Engineer: The starting design is a nanobody with this sequence: QVQLQESGGGLVQAGGSLRLSCAASGNTFRIYMMGWYRQAPGKEREFVAAILRSGSTDYADSVKGRFTISRDNAKNTVYLQMNSLKPEDTAVYYCASNFRQYWGQGTQVTVSS

Its target is PTS sugar transporter subunit IIA from Hyphomicrobiales: MRFVDLFQSDDIILDHPADTGPAVLEAVSTHLSARSGADMETIRAALTIREDVGSTAINHGVAIPHARLGCVTAPAATFMRLARPIDFDALDGHPVDLVFAMIWPAMPKEHSLIGLAELCRLLREPPLLHWLREAASPREARMLLCCTAEIIAARDARTRQRVPARFSRPQPMPA

Backbone model:
């Protein structure tokens, strides 16, 4: 299963009216509860605890609330675009309008780290954030995520075909 | 810049078929996805089908099983084969690249009952 398969069309919510951090966490927890079968308040508490340690806002108006939970048996995710940007305590001072919320089973711990790394790779690919802000439907947003994942996979395959091991360097991200 | 040109629209009776074409020109190396949207009078433009550079496809539920999107990479052209057409398929069909970044001018499809 590809990482982007966590975001099916019914996991994507556009123009959600939540206008505070706690309201956003409640909204994503409702969806994640429906998707995973885990208790909504347990999810909301875990996401809140994670945010209290330090905001998951990561630049350019994006937040990535996440938690591992013992009562979760498979990962679940939701993408929520807010109707208006909100204060989410971002270090860059920008308000947040794009929220990617995720929960994982408590073990193995590396699965959540791998998933967060995969998400960050997607989010750095121009012009994904612009397209997600312009998306007219959840289906369109899902296709944007899948398209971006294919671009990254194609680039990774080309990089692996290079062989000068002693001088291997990451390729610059496409503009 | 990318320019998109649709062709193949027309009038057809219910149950009939049409094949739409969309030729892309310009900076086509920046196209990762081609797709079709449609807009009936008084309604919002809606997604119909998309195809990624890899050949992966997706369809709106209302057309799945009846419409097929395909591409010819050598010609930078995308096709929409529309079978078992219904009056509710009547709309202007728009080709788009990278979803909503570039649009064609649209081609009319009219399905009579």

How does it sit?

Analyst: All structures and outcomes here come from computation, not experiment. Numbering is sequential along each chain.

The binder's CDR1 rests Tyr32 against target Cys147 and Ile151. In CDR2, Leu52 covers target Met143, Cys146, Cys147 and Glu150, and Ser54 hydrogen-bonds to Glu150. Binder Asp58 and Asp61 form salt bridges with target Arg139. In CDR3, Asn98 meets target Trp131, Phe99 lies against Met143 and Leu144, and Arg100 pairs with Glu140.

Engineer: Would aspartate in place of Gln101, in CDR3, be a step backward?

Analyst: Yes, predicted binding worsens. Gln101 has no lasting target contact and the variant cannot be placed reliably, so the contacts offer no explanation. The start remains the working design.

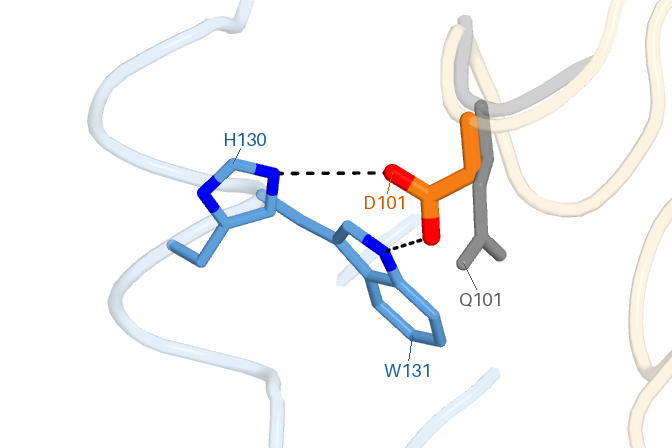
Aspartate in place of Gln101 near target His130 and Trp131, with the old side chain gray, the new orange and target residues blue. In every panel, a dashed line is a polar contact in that particular model; the text follows the consensus of the predictions, so the two can differ.

Engineer: What is the expected outcome of aspartate in place of Tyr32 and tyrosine in place of Met33, both in CDR1?

Analyst: Probably improved binding. Asp32 keeps the contact with target Ile151 but loses Cys147. Tyr33 grazes target Met143 and Cys147, as methionine did, plus Glu140, while binder Arg100 gains packing against target Trp131. Neither swap can be credited alone, and both enter the working design.

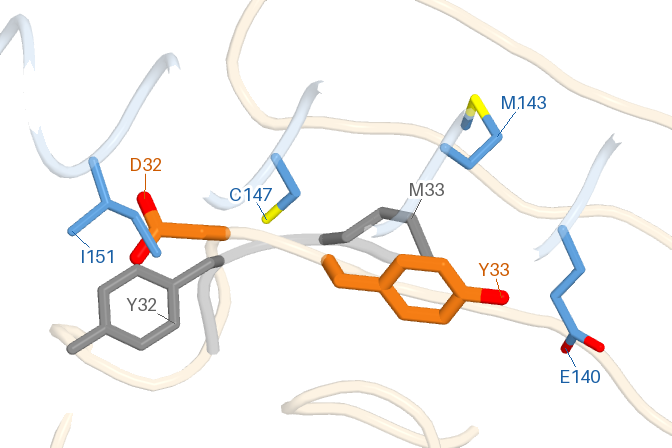
Aspartate and tyrosine in place of Tyr32 and Met33, with target Glu140, Met143, Cys147 and Ile151.

Engineer: Could methionine in place of Leu52 and asparagine in place of Ser56, in CDR2, weaken the interaction?

Analyst: Yes, they are predicted to weaken it greatly, leaving no dependable pose. Ser56 only brushes target Met143 and Glu150, whereas Leu52 nestles against that helix. Branched leucine may fit better than flexible methionine, though the swaps are not separated.

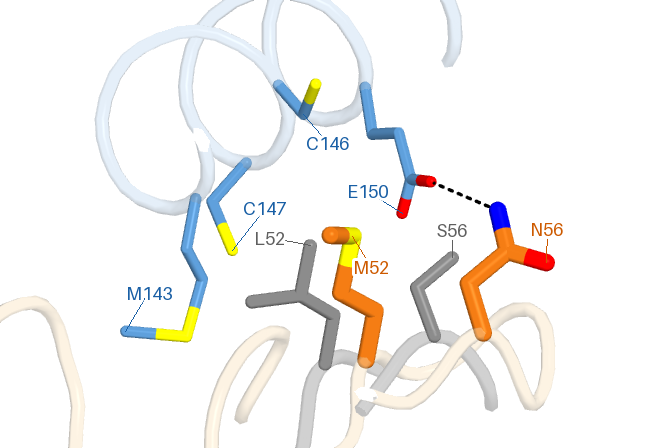
Methionine and asparagine in place of Leu52 and Ser56, with target Met143, Cys146, Cys147 and Glu150.

Engineer: Does phenylalanine in place of Tyr33, with valine in place of CDR2's Ile51, undermine the working design?

Analyst: Yes, modelled binding suffers badly, and the placement is uncertain. Tyr33 lightly touches target Glu140, Met143 and Cys147, and Ile51 skims Met143. Losing tyrosine's hydroxyl or some of isoleucine's bulk could be responsible.

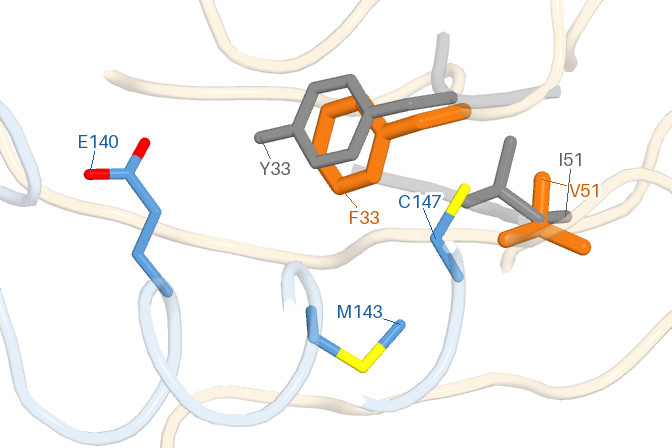
Phenylalanine and valine in place of Tyr33 and Ile51, with target Glu140, Met143 and Cys147.

Engineer: Would leucine in place of Tyr33 and glutamine in place of Arg100 be a step backward?

Analyst: Yes, predicted binding worsens sharply, with no trustworthy pose. Arg100 forms a salt bridge with target Glu140 and a hydrogen bond to the Glu134 backbone. Neutral glutamine cannot supply that charge, though losing the ring at binder position 33 may also matter.

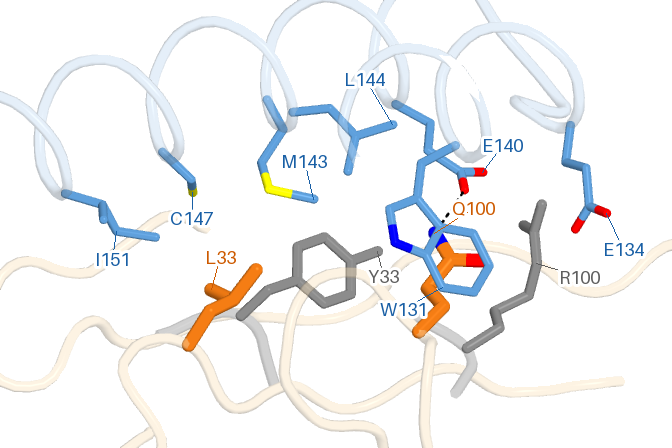
Leucine and glutamine in place of Tyr33 and Arg100, with target Trp131, Glu134, Glu140, Met143 and Cys147.

Engineer: What is the expected outcome of glycine in place of Phe99, in CDR3?

Analyst: Probably much diminished binding. In the working design, the ring lies against target Trp131 and Glu140, and without it no clear pose emerges. Glycine removes that packing and may loosen the loop.

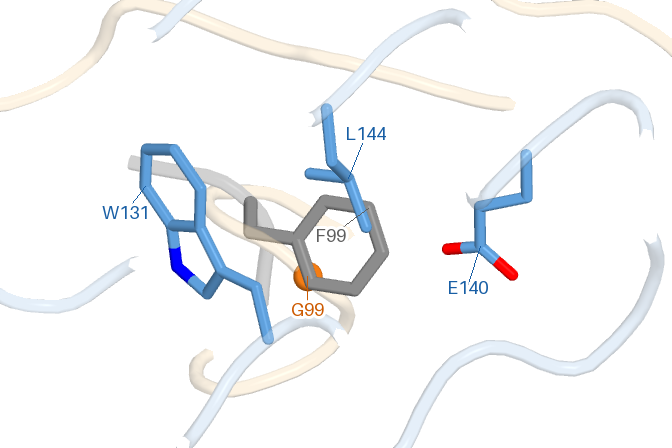
Glycine in place of Phe99, with target Trp131, Glu140 and Leu144.

Engineer: Could aspartate in place of Gln101 weaken the interaction in the present working design?

Analyst: Unlikely; it is predicted to strengthen it greatly, and the swap is kept. Gln101 grazes target Trp131, and Asp101 grazes both Trp131 and His130. Elsewhere, binder Tyr33 now settles against target Met143, Leu144 and Cys147, while Arg100 loses its Trp131 packing. The benefit may therefore be indirect. Since this swap hurt the starting design, it appears to depend on the CDR1 changes.

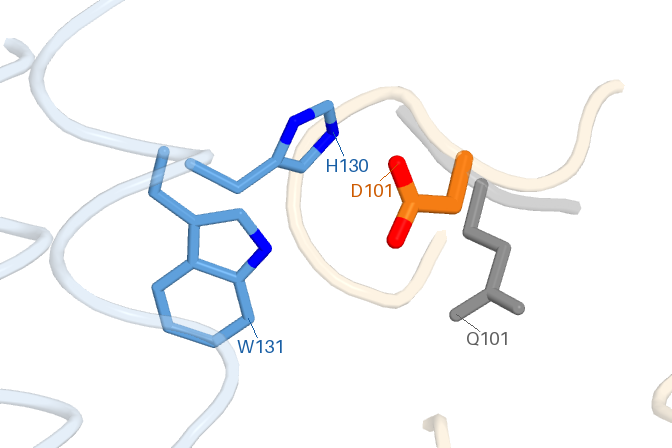
Aspartate in place of Gln101, with target His130 and Trp131.

Engineer: Does proline in place of Asn98, in CDR3, undermine what the working design does well?

Analyst: Yes, severely, by prediction. Asn98 only brushes target Trp131, yet the variant has no reliable placement. Proline restricts the backbone and lacks an amide hydrogen, so it may distort the loop.

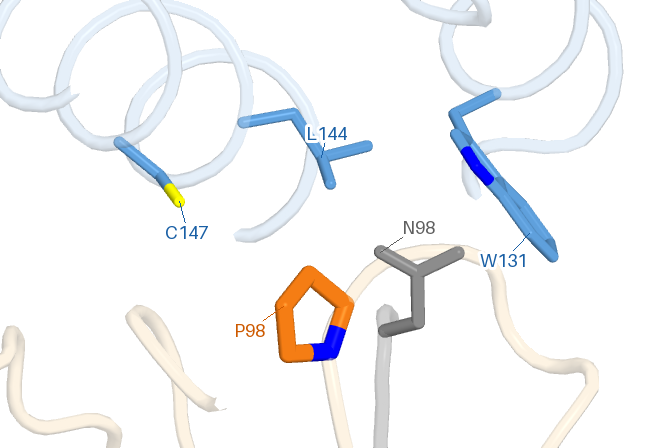
Proline in place of Asn98, with target Trp131, Leu144 and Cys147.

Engineer: Would aspartate in place of CDR1's Phe29, with proline in place of Phe99, be a step backward?

Analyst: Yes, a large one for computed binding. Neither residue at binder position 29 holds a target contact. Pro99 retains target Trp131, Glu140 and Leu144 but loses Glu134 and Ala135, and binder Tyr33 loses its packing against Leu144 and Cys147. The cost may thus extend beyond CDR3.

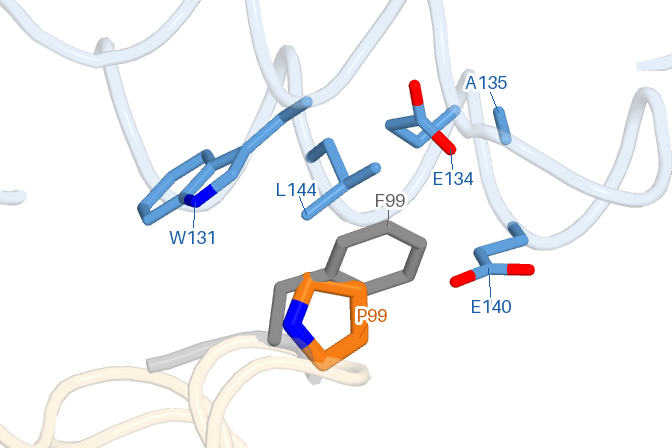
Proline in place of Phe99, with target Trp131, Glu134, Ala135, Glu140 and Leu144.

Engineer: What is the expected outcome of aspartate in place of Ser54 and lysine in place of Arg100?

Analyst: Probably far weaker binding, with the pose unresolved. Ser54 hydrogen-bonds to target Glu150, which aspartate could repel. Lysine keeps arginine's charge but may not engage target Glu140 and the Glu134 backbone together. Either could explain the loss.

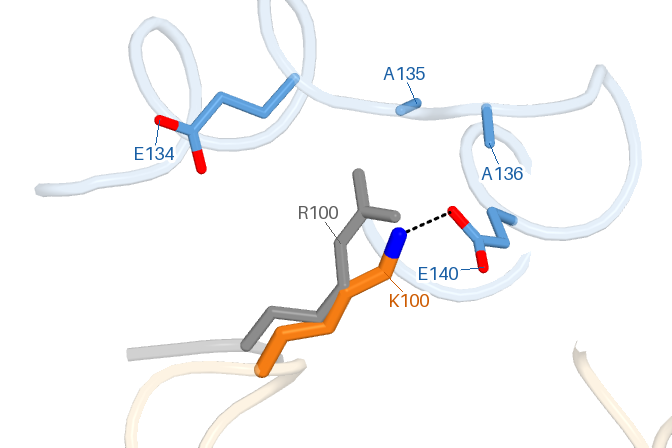
Lysine in place of Arg100, with target Glu134, Ala135, Ala136 and Glu140.

Engineer: Could aspartate in place of Tyr33 and valine in place of Ile51 weaken the interaction?

Analyst: Yes, a steep drop is expected, and no placement is convincing. Ile51 now lacks a stable target contact, but Tyr33 covers target Met143, Leu144 and Cys147. A short, charged side chain plausibly suits that hydrophobic patch poorly, although valine may contribute.

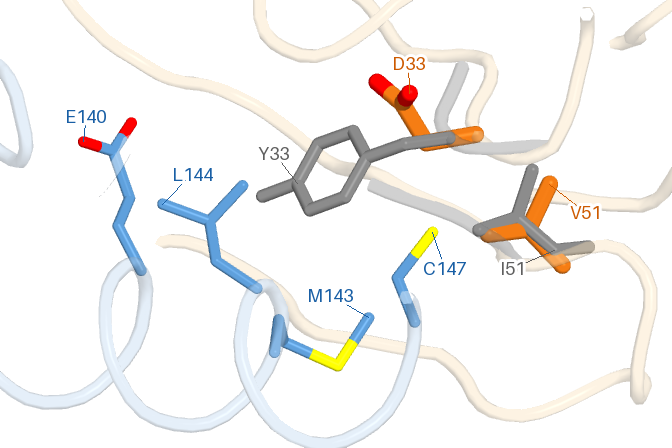
Aspartate and valine in place of Tyr33 and Ile51, laid onto the earlier pose, with target Glu140, Met143, Leu144 and Cys147.

Engineer: Does aspartate in place of Phe29, with glycine in place of Phe99, undermine the working design?

Analyst: No, it builds on it: predicted binding improves, and both swaps stay. Position 29 still makes no steady contact, and Gly99 trades the ring's broad packing for light touches on target Trp131 and Leu144. Meanwhile, framework Tyr37 and Phe47 gain packing against target Glu140, and CDR2's Ala50 against Met143.

Glycine may let the binder settle closer in a way proline does not. It was harmful earlier, so its success here seems to require Asp29, Asp101 or both.

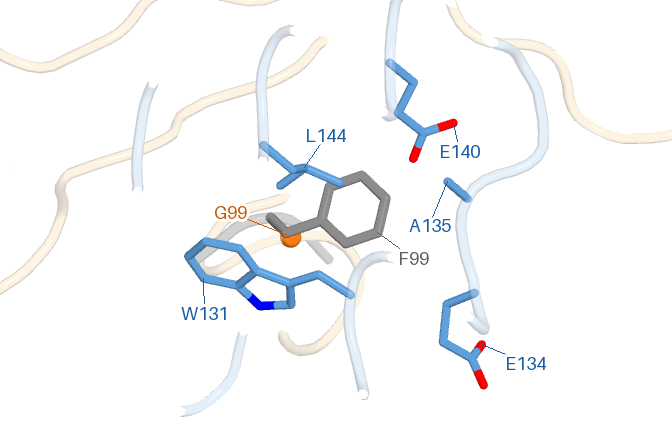
Glycine in place of Phe99, with target Trp131, Glu134, Ala135, Glu140 and Leu144.

Engineer: Would glutamine in place of Gly99 and threonine in place of Arg100 be a step backward?

Analyst: Yes, modelled binding is far worse, and the pose is in doubt. Threonine is short and uncharged, so it cannot reproduce arginine's salt bridge to target Glu140. Glutamine might also crowd the spot where Gly99 skims target Trp131 and Leu144.

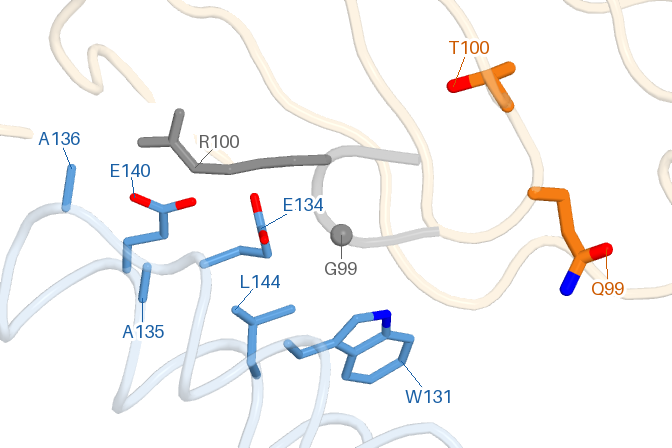
Glutamine and threonine in place of Gly99 and Arg100, laid onto the earlier pose, with target Trp131, Glu134, Glu140 and Leu144.

Engineer: What is the expected outcome of serine in place of Asn98 and histidine in place of Arg100?

Analyst: Probably greatly diminished binding. Ser98 preserves the backbone hydrogen bond with target Trp131. His100 touches and hydrogen-bonds to target Glu140, but the salt bridge and the Glu134 contacts disappear. That points toward the loss of arginine without isolating it.

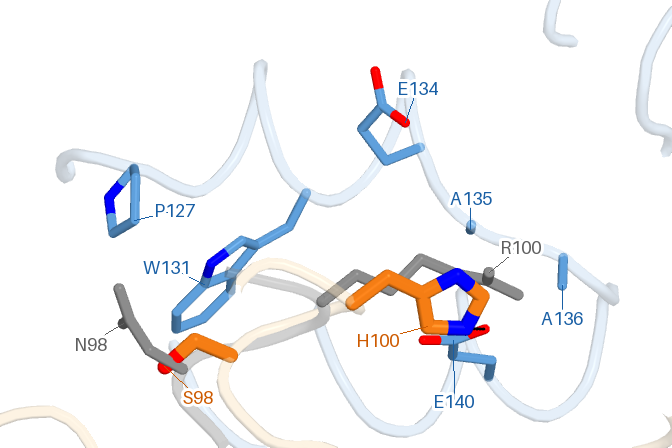
Serine and histidine in place of Asn98 and Arg100, with target Trp131, Glu134 and Glu140.

Engineer: Could tyrosine in place of CDR2's Asp58 and glycine in place of Arg100 weaken the interaction?

Analyst: Yes, it is predicted to be far weaker, with no settled pose. Asp58 pairs with target Arg139 and lies against Met143, while Arg100 pairs with Glu140. Removing both salt bridges is a likely cause.

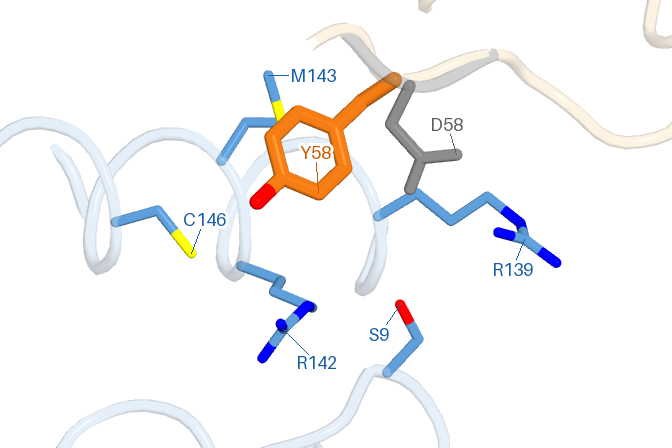
Tyrosine in place of Asp58, laid onto the earlier pose, with target Arg139, Arg142 and Met143.

Engineer: Which design comes out best?

Analyst: The one carrying Asp29, Asp32, Tyr33, Gly99 and Asp101. It is predicted to bind far better than the start, with a confidently modelled interface. Its sequence is: QVQLQESGGGLVQAGGSLRLSCAASGNTDRIDYMGWYRQAPGKEREFVAAILRSGSTDYADSVKGRFTISRDNAKNTVYLQMNSLKPEDTAVYYCASNGRDYWGQGTQVTVSS

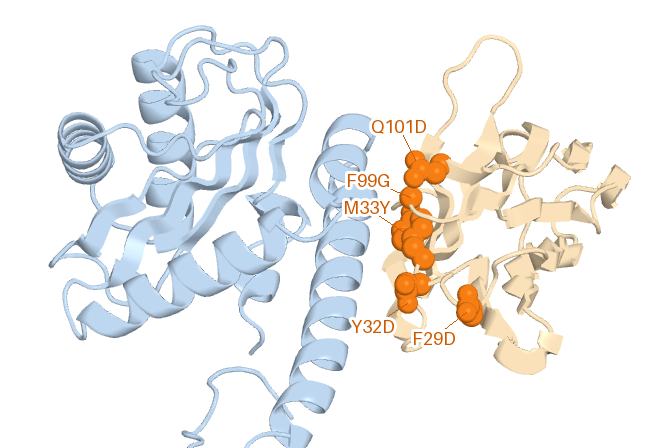
The whole final complex, with the target pale blue, the binder pale orange and side chains that differ from the start as orange spheres.

Engineer: What does this target want from a binder?

Analyst: The predictions favor complementary charges beside a covered hydrophobic patch. Binder Arg100 engages target Glu140 and the Glu134 backbone, while Asp58 and Asp61 pair with target Arg139. The binder's aromatic Tyr33, small Ala50 and branched Leu52 cover the helix around target Met143, supported by framework Tyr37 and Phe47 at Glu140. Hydrogen bonds join binder Ser54 to target Glu150, Asn98 to Trp131 through backbone, and Asp101 to His130.

They disfavor proline at binder positions 98 and 99. They also disfavor replacing Arg100, Tyr33, Leu52, Ser54 or Asp58, although that evidence comes from paired swaps. Gly99 and Asp101 are favored only alongside other changes, so each swap needs judging within the design that carries it.